Designing a minibinder against an Aliarcobacter phosphoesterase

The site on this Aliarcobacter phosphoesterase posed a problem of mixed chemistry. Its strands and loops placed leucine, methionine, proline and phenylalanine side chains beside polar and charged ones. A binder had to cover the nonpolar surface without leaving polar groups cut off from both water and hydrogen-bonding partners.

Target sequence: MKIAIVSDSHFKVDYLKEAIEFLKKENCEYLIHAGDICSKVGLDILKNSNLKYIAVFGNNDRDLFQFSQDYNIKKEPYYFKIEDKSFKLMHLPMHLTPDTDVIIFGHTHEFSCQYINKKLFLNPGEICAREKEFVECVKLEINANEYIITRFFRKIDEDNFMKEEIKYEQ

Starting design, a helical minibinder of 84 residues: NEEEEAERQRRKFLRKVLRVILRRIRESSSDNVLFTREDIEEIREILRQYRRYLNKESLRWLRRILVFFFPGVLDDEGALDFDQ

Folding the sequences together gives this model.
């Protein structure tokens, strides 16, 4: 299965839309947003993507609570399954216990990827390109024998995503 | 501005604490992952370095992490006690 993972898009809705369209071309079936969406336009982009999406509220999403019934956005931590894998999604890294197969968080605006005791800890970095001046997004591929994490990133003044691939054998 | 800089420094604080957590999870041979004394001293030093930027939310986050990974870190008043 192939999962699009993004976070911290803030008010860069054009970067968010670009990243999602790119990840759809990478054959992603699911979309996970780890919070700090900050606007209804950002929520609409998730909903209108035609991907099966899940999001959590970030610390800057207070104004979005009124829309919780209309979008698949939850309070952190949010536990769910995709196929045979369990996931925990949060924005603030307050629940980093290794109690699911995949642990996803945002907030720090820093991509990180660690595979420890068969648990995947993943931060997709930032869409908004505020801290690192890169638009960042992630494709997570889960196969029978491995996790494949592809970080896609581009500088704000460049058109094409570069990529960095990390593999872990289960 | 000063609030934007403080927010940037709080994110640096979080990243440093996260590195300690992930390292401890990596170095642990069991599912029962607990901070060592060395981990606690490292976190204490990180807290000293960033103290001027931290707010209630930063400290609440740190408290939750420490309570989970370092049982007994709270004193009888519910405050953090790194010397236990």
């Amino acid at each position: 299965m192939k999962i699009a993972i993004v976070s911290d898009s803030h008010f860069k809705v054009d970067y968010l839309k670009e990243a999602i369209e790119f990840l759809k071309k990478e054959n992603c079936e699911y979309l996970i947003h780890a919070g700090d969406i900050c606007s209804k336009v950002g929520l609409d982009i998730l909903k209108n993507s035609n991907l099966k999406y899940i999001a959590v509220f970030g610390n800057n999403d207070r104004d979005l609570f009124q829309f919780s019934q209309d979008y698949n956005i939850k309070k952190e931590p949010y536990y769910f399954k995709i196929e045979d894998k369990s996931f925990k999604l949060m924005h603030l890294p307050m629940h980093l216990t290794p109690d699911t197969d995949v642990i996803i968080f945002g907030h720090t605006h820093e991509f990180s990827c660690q595979y420890i005791n068969k648990k995947l800890f993943l931060n997709p970095g930032e869409i908004c390109a505020r801290e690192k001046e890169f638009v960042e997004c992630v494709k997570l591929e889960i196969n029978a024998n491995e996790y494949i994490i592809t970080r896609f990133f581009r500088k704000i003044d460049e058109d094409n995503f570069m990529k960095e691939e990390i593999k872990y054998e289960q | 501005n000063e609030e934007e800089e403080a927010e940037r420094q709080r994110r640096k604080f979080l990243r440093k604490v996260l590195r300690v957590i992930l390292r401890r999870i990596r170095e642990s041979s069991s599912d029962n992952v607990l901070f060592t004394r060395e981990d606690i001293e490292e976190i204490r030093e990180i807290l000293r370095q960033y103290r001027r930027y931290l707010n209630k939310e930063s400290l609440r986050w740190l408290r939750r992490i420490l309570v989970f990974f370092f049982p007994g870190v709270l004193d009888d008043e519910g405050a953090l006690d790194f010397d236990q």

Nothing was measured experimentally; all structures and binding effects were computational predictions. Each candidate was made from the best design so far, the incumbent, and compared with it. Substitutions always refer to the binder.

R11N+I21Y likely disfavored complex formation, according to the prediction. In binder helix 1, R11 had lain against target T108 and formed a salt bridge with E131, despite the nearby positive charge of R130, while binder I21 touched target L96. The candidate could not be placed reliably on the target, and neither substitution could be blamed individually. Both were dropped.

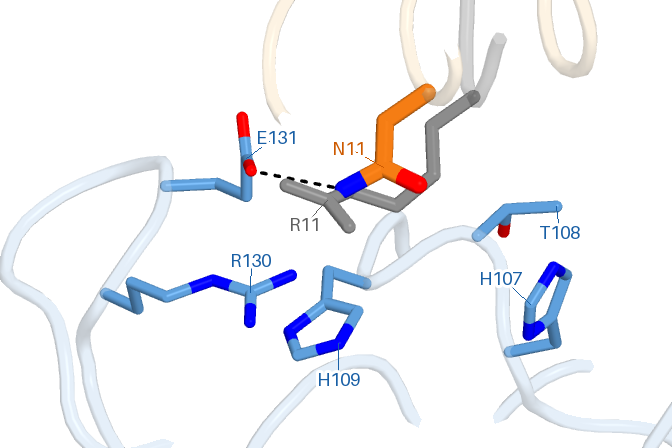
R11N near target H107, T108, H109, R130 and E131, with the old side chain gray, the new one orange and target residues blue. In every panel, a dashed line is a polar contact in that particular model; some don't hold up in repeat predictions, and the text doesn't count them.

D31L was annotated as affinity-reducing in the computation and was set aside. D31, in a binder loop, had made no steady contact with the target, and the variant had no dependable bound arrangement, so contacts did not explain the decline.

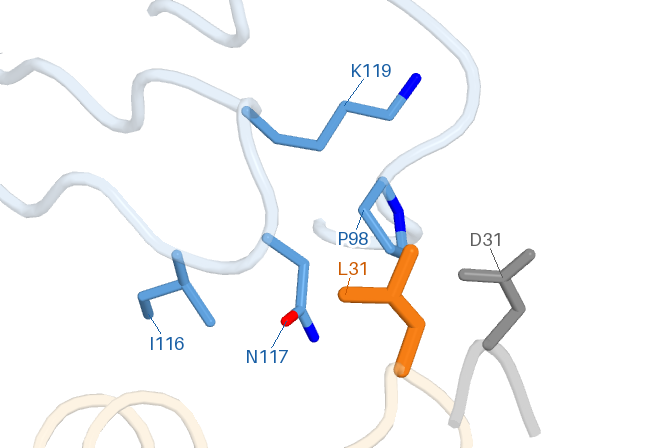
D31L with target P98, I116, N117 and K119.

The I65R variant was expected to bind the target more weakly than the incumbent. I65, in binder helix 3, had rested against target M94. No trustworthy complex emerged with arginine, whose charged tip was plausibly a poor partner for a nonpolar methionine. Isoleucine stayed.

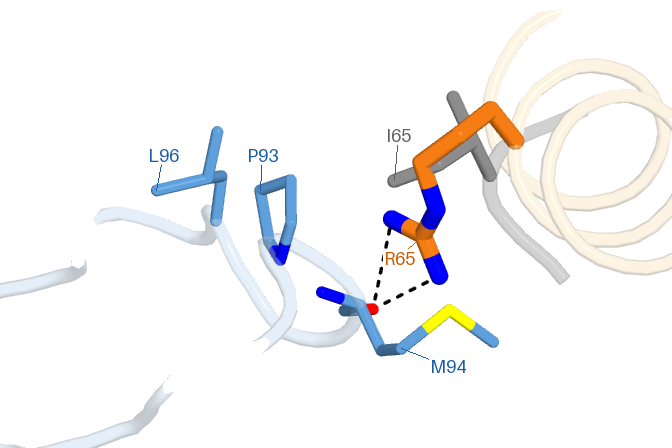
I65R with target P93, M94 and L96.

L22E, when placed in the incumbent, shifted predicted binding unfavorably. From binder helix 1, L22 had fitted against target Q114 and F121. The variant's placement was uncertain, but holding a carboxylate against a phenyl ring would probably cost hydration and return little. Leucine was retained.

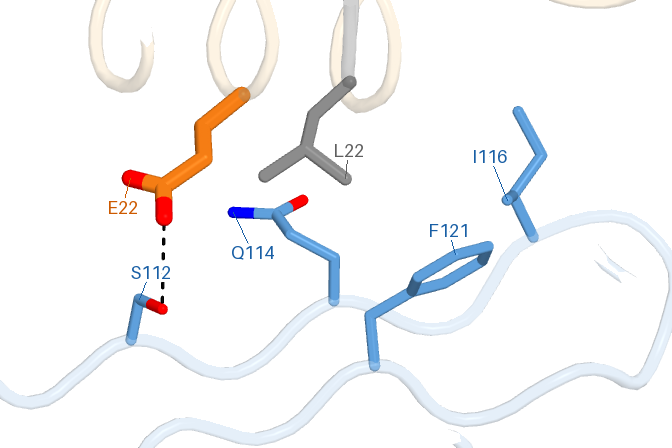
L22E with target S112, Q114, I116 and F121.

In the calculations, R26T appeared to compromise binding and was rejected. R26, in binder helix 1, had hydrogen-bonded to target Q114 and leaned on I116. Threonine may have been too short to do either, although there was no reliable structure to confirm this.

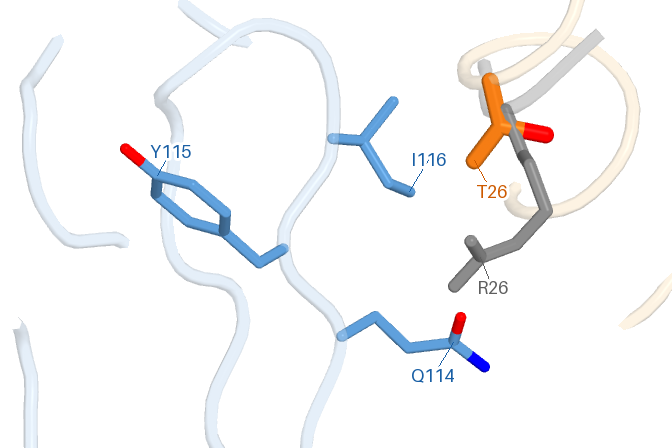
R26T, laid onto the earlier design's pose, with target Q114, Y115 and I116.

Predicted affinity after F69Y stood above that of the incumbent. F69, in binder helix 3, had lacked a steady target contact, whereas tyrosine grazed target L96 and T97. Meanwhile, binder I21 lost its contact with L96. The added hydroxyl may have suited this partly polar loop, though such light contact was thin evidence. F69Y was carried forward.

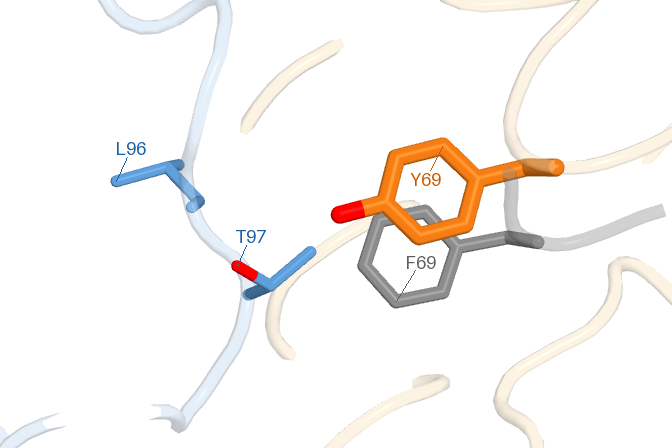
F69Y with target L96 and T97.

R8L likely left complex formation unaffected, as modelled. In binder helix 1, arginine and leucine alike only brushed target E131, while binder I21 regained contact with target L96. Position 8 seemed too peripheral for its charge to matter much, and R8 remained.

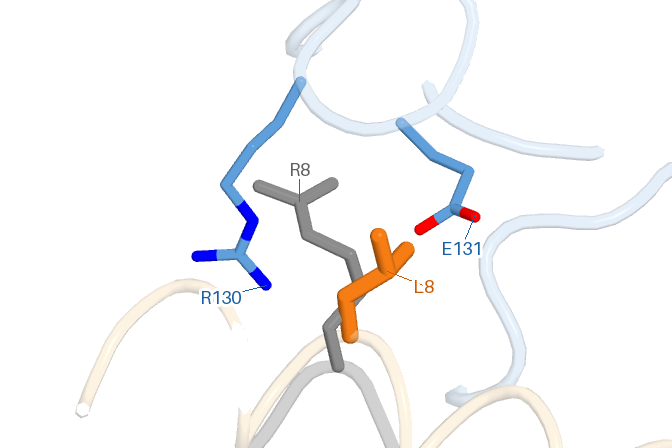
R8L with target R130 and E131.

The computed verdict on F68K was affinity-enhancing. In binder helix 3, the phenyl ring had lain against target T97, and lysine formed a hydrogen bond to that residue instead. A flexible donor plausibly suited this polar spot better than a bare aromatic ring. F68K joined F69Y in the incumbent.

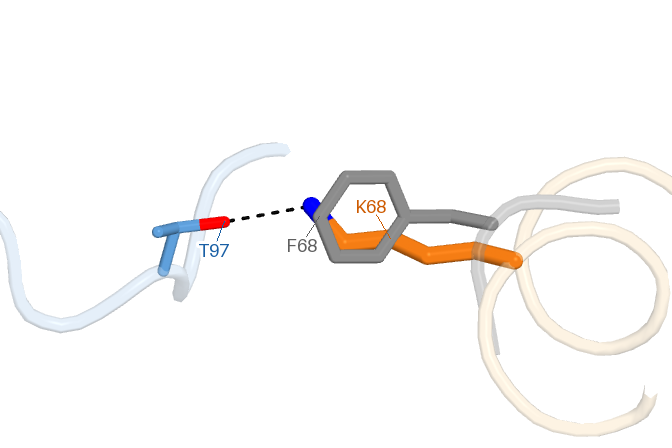
F68K with target T97.

The L18T+D31L variant was expected to bind more tightly than the incumbent. In binder helix 1, L18 had touched target P93, whereas the smaller threonine met F105. In the binder loop, leucine settled against target T97 and P98, where aspartate had made no lasting contact. Binder I21 regained target L96 and binder I25 added L96 and P98, although K68 lost its hydrogen bond to target T97.

Broader nonpolar contact may have outweighed that loss. D31L alone had fared worse in the starting design, suggesting that its effect depended on the surrounding sequence, but L18T was never tried alone and the credit could not be divided. Both were kept.

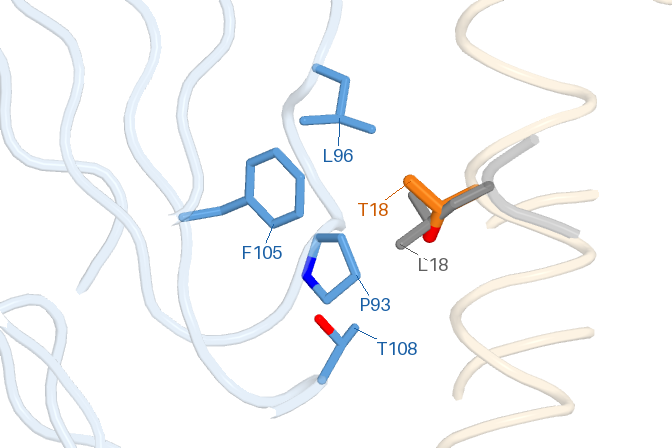
L18T with target P93, L96, F105 and T108.

R64F, introduced into the incumbent, left predicted binding about where it was. R64, in binder helix 3, had contacted target M94, and phenylalanine reached both M94 and H95. The ring perhaps did little that arginine's hydrocarbon stem had not already done, so touching another residue brought no clear benefit. R64 stayed.

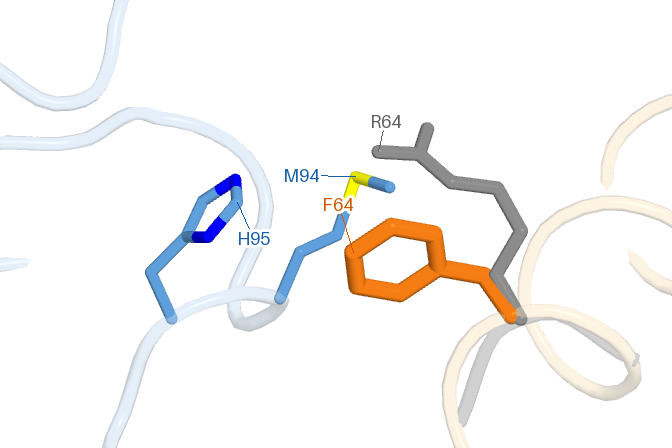
R64F with target M94 and H95.

As computed, R15H appeared to weaken binding. R15, in binder helix 1, had donated a hydrogen bond to the backbone of target T108 and formed salt bridges with E110 and E131. Histidine still touched T108 and E110 but made none of those polar links, while binder R8 picked up a salt bridge to E131. The rigid, polar ring may have been an awkward fit that offered nothing in exchange. It was discarded.

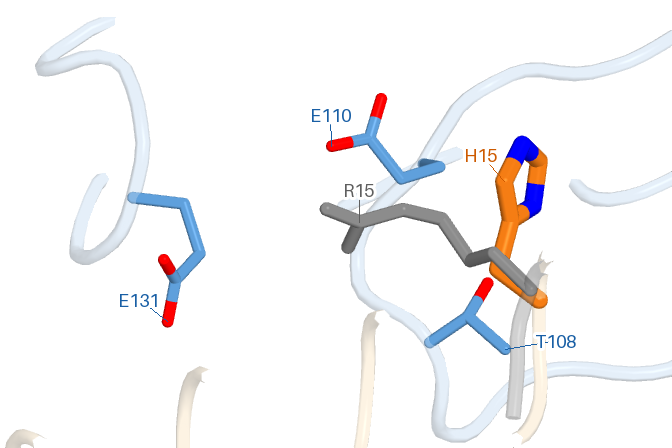
R15H with target T108, E110 and E131.

After L14V, modelled affinity stood above the incumbent's. L14, in binder helix 1, had contacted target H107, and valine kept that contact while adding P93 and T108. A shorter side chain can touch more of a surface if it lets the helix seat more snugly, which may have happened here. L14V was adopted.

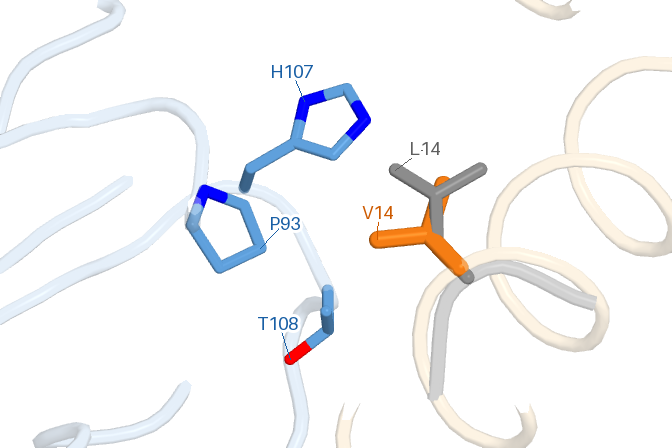
L14V with target P93, H107 and T108.

I40V likely made no difference to predicted complex formation. Neither side chain at this position in binder helix 2 steadily touched the target, so removing one carbon presumably changed little at the interface. The incumbent stood.

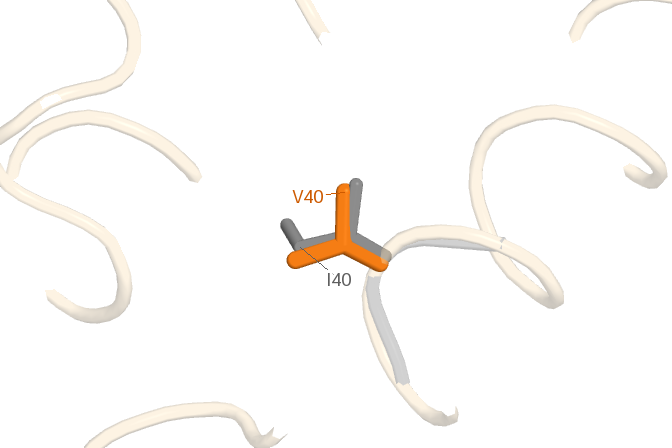
I40V, with no target residue close enough to be drawn.

I21K was classed as affinity-neutral by the prediction. Lysine in binder helix 1 lay against target L96 as isoleucine had, probably using its methylene chain. Binder Y69 traded a hydrogen bond it had by then formed with target T97 for bonds to the backbone of M94 and L96. Binder L22 gained target Q114, but binder I25 and L31 lost L96 and T97, respectively. These changes may have cancelled, and I21 was retained.

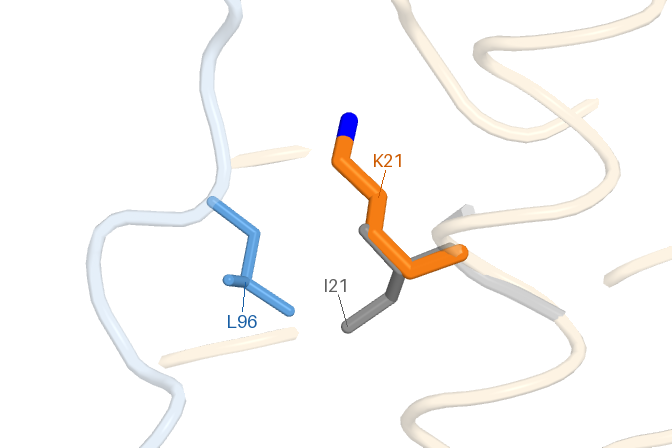
I21K with target L96.

The R15L variant was expected to bind about as tightly as the incumbent. Leucine preserved the packing against target T108 and E110 but gave up arginine's backbone hydrogen bond and salt bridges. Binder R19 also lost its bridge to target E110, while binder R8 came to rest against E131. Arginine's polar links thus seemed dispensable when a suitable nonpolar group filled the space, as histidine apparently had not, although histidine was tried before L14V. R15 stayed.

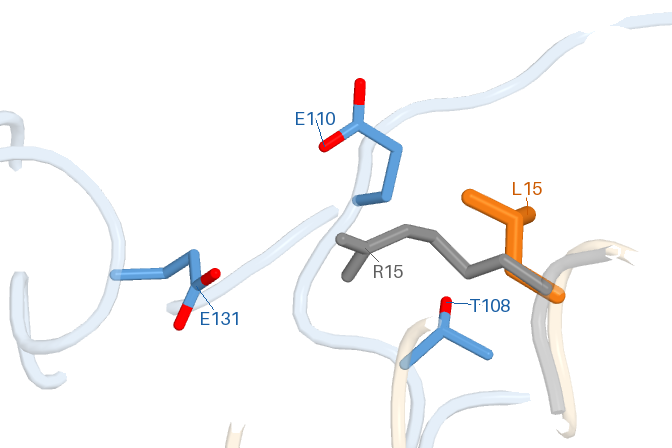
R15L with target T108, E110 and E131.

R8W, when placed in the incumbent, left computed binding essentially unchanged. Arginine had only skimmed target R130 and E131, whereas tryptophan pressed against E131 and hydrogen-bonded to it. At the edge of an interface, such a bond may merely replace one to water. As with leucine here, the substitution was not kept.

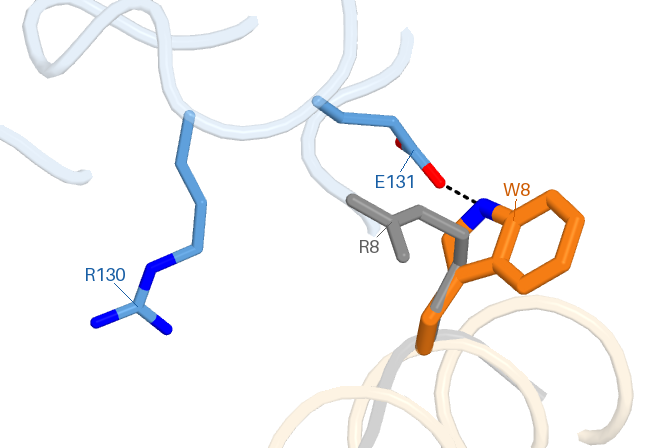
R8W with target R130 and E131.

The best design overall carried L14V+L18T+D31L+F68K+F69Y. It was predicted to bind far better than the starting design, and its interface was modelled with confidence.

Final sequence: NEEEEAERQRRKFVRKVTRVILRRIRESSSLNVLFTREDIEEIREILRQYRRYLNKESLRWLRRILVKYFPGVLDDEGALDFDQ

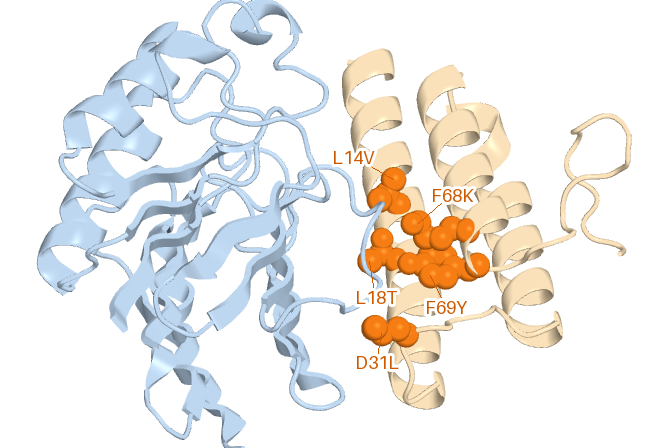
The whole final complex, with the target pale blue, the binder pale orange and the side chains that differ from the start as orange spheres.

The predictions favored an interface carried mainly by binder helix 1. Compact side chains suited its middle, with V14 against target P93, H107 and T108, and T18 against F105. Binder I21, L22 and I25 covered the nonpolar surface of target L96, P98 and F121, and loop residue L31, favored in combination with T18, extended the cover over T97 and P98. From helix 3, W61, R64 and I65 gathered around target M94.

Polar side chains bordered this patch. Binder R11, R15 and R19 paired with the target's acidic E110 and E131, R26 reached target Q114, and Y69 hydrogen-bonded to target T97. Lysine was favored over phenylalanine at binder position 68, although its hydrogen bond did not persist. Leucine at 15, lysine at 21 and the changes tried at 8, 40 and 64 were tolerated without gain. The predictions argued against glutamate at 22 or arginine at 65, where nonpolar side chains met the target, and against threonine at 26, histidine at 15, the R11N+I21Y pair, and D31L on its own in the starting design.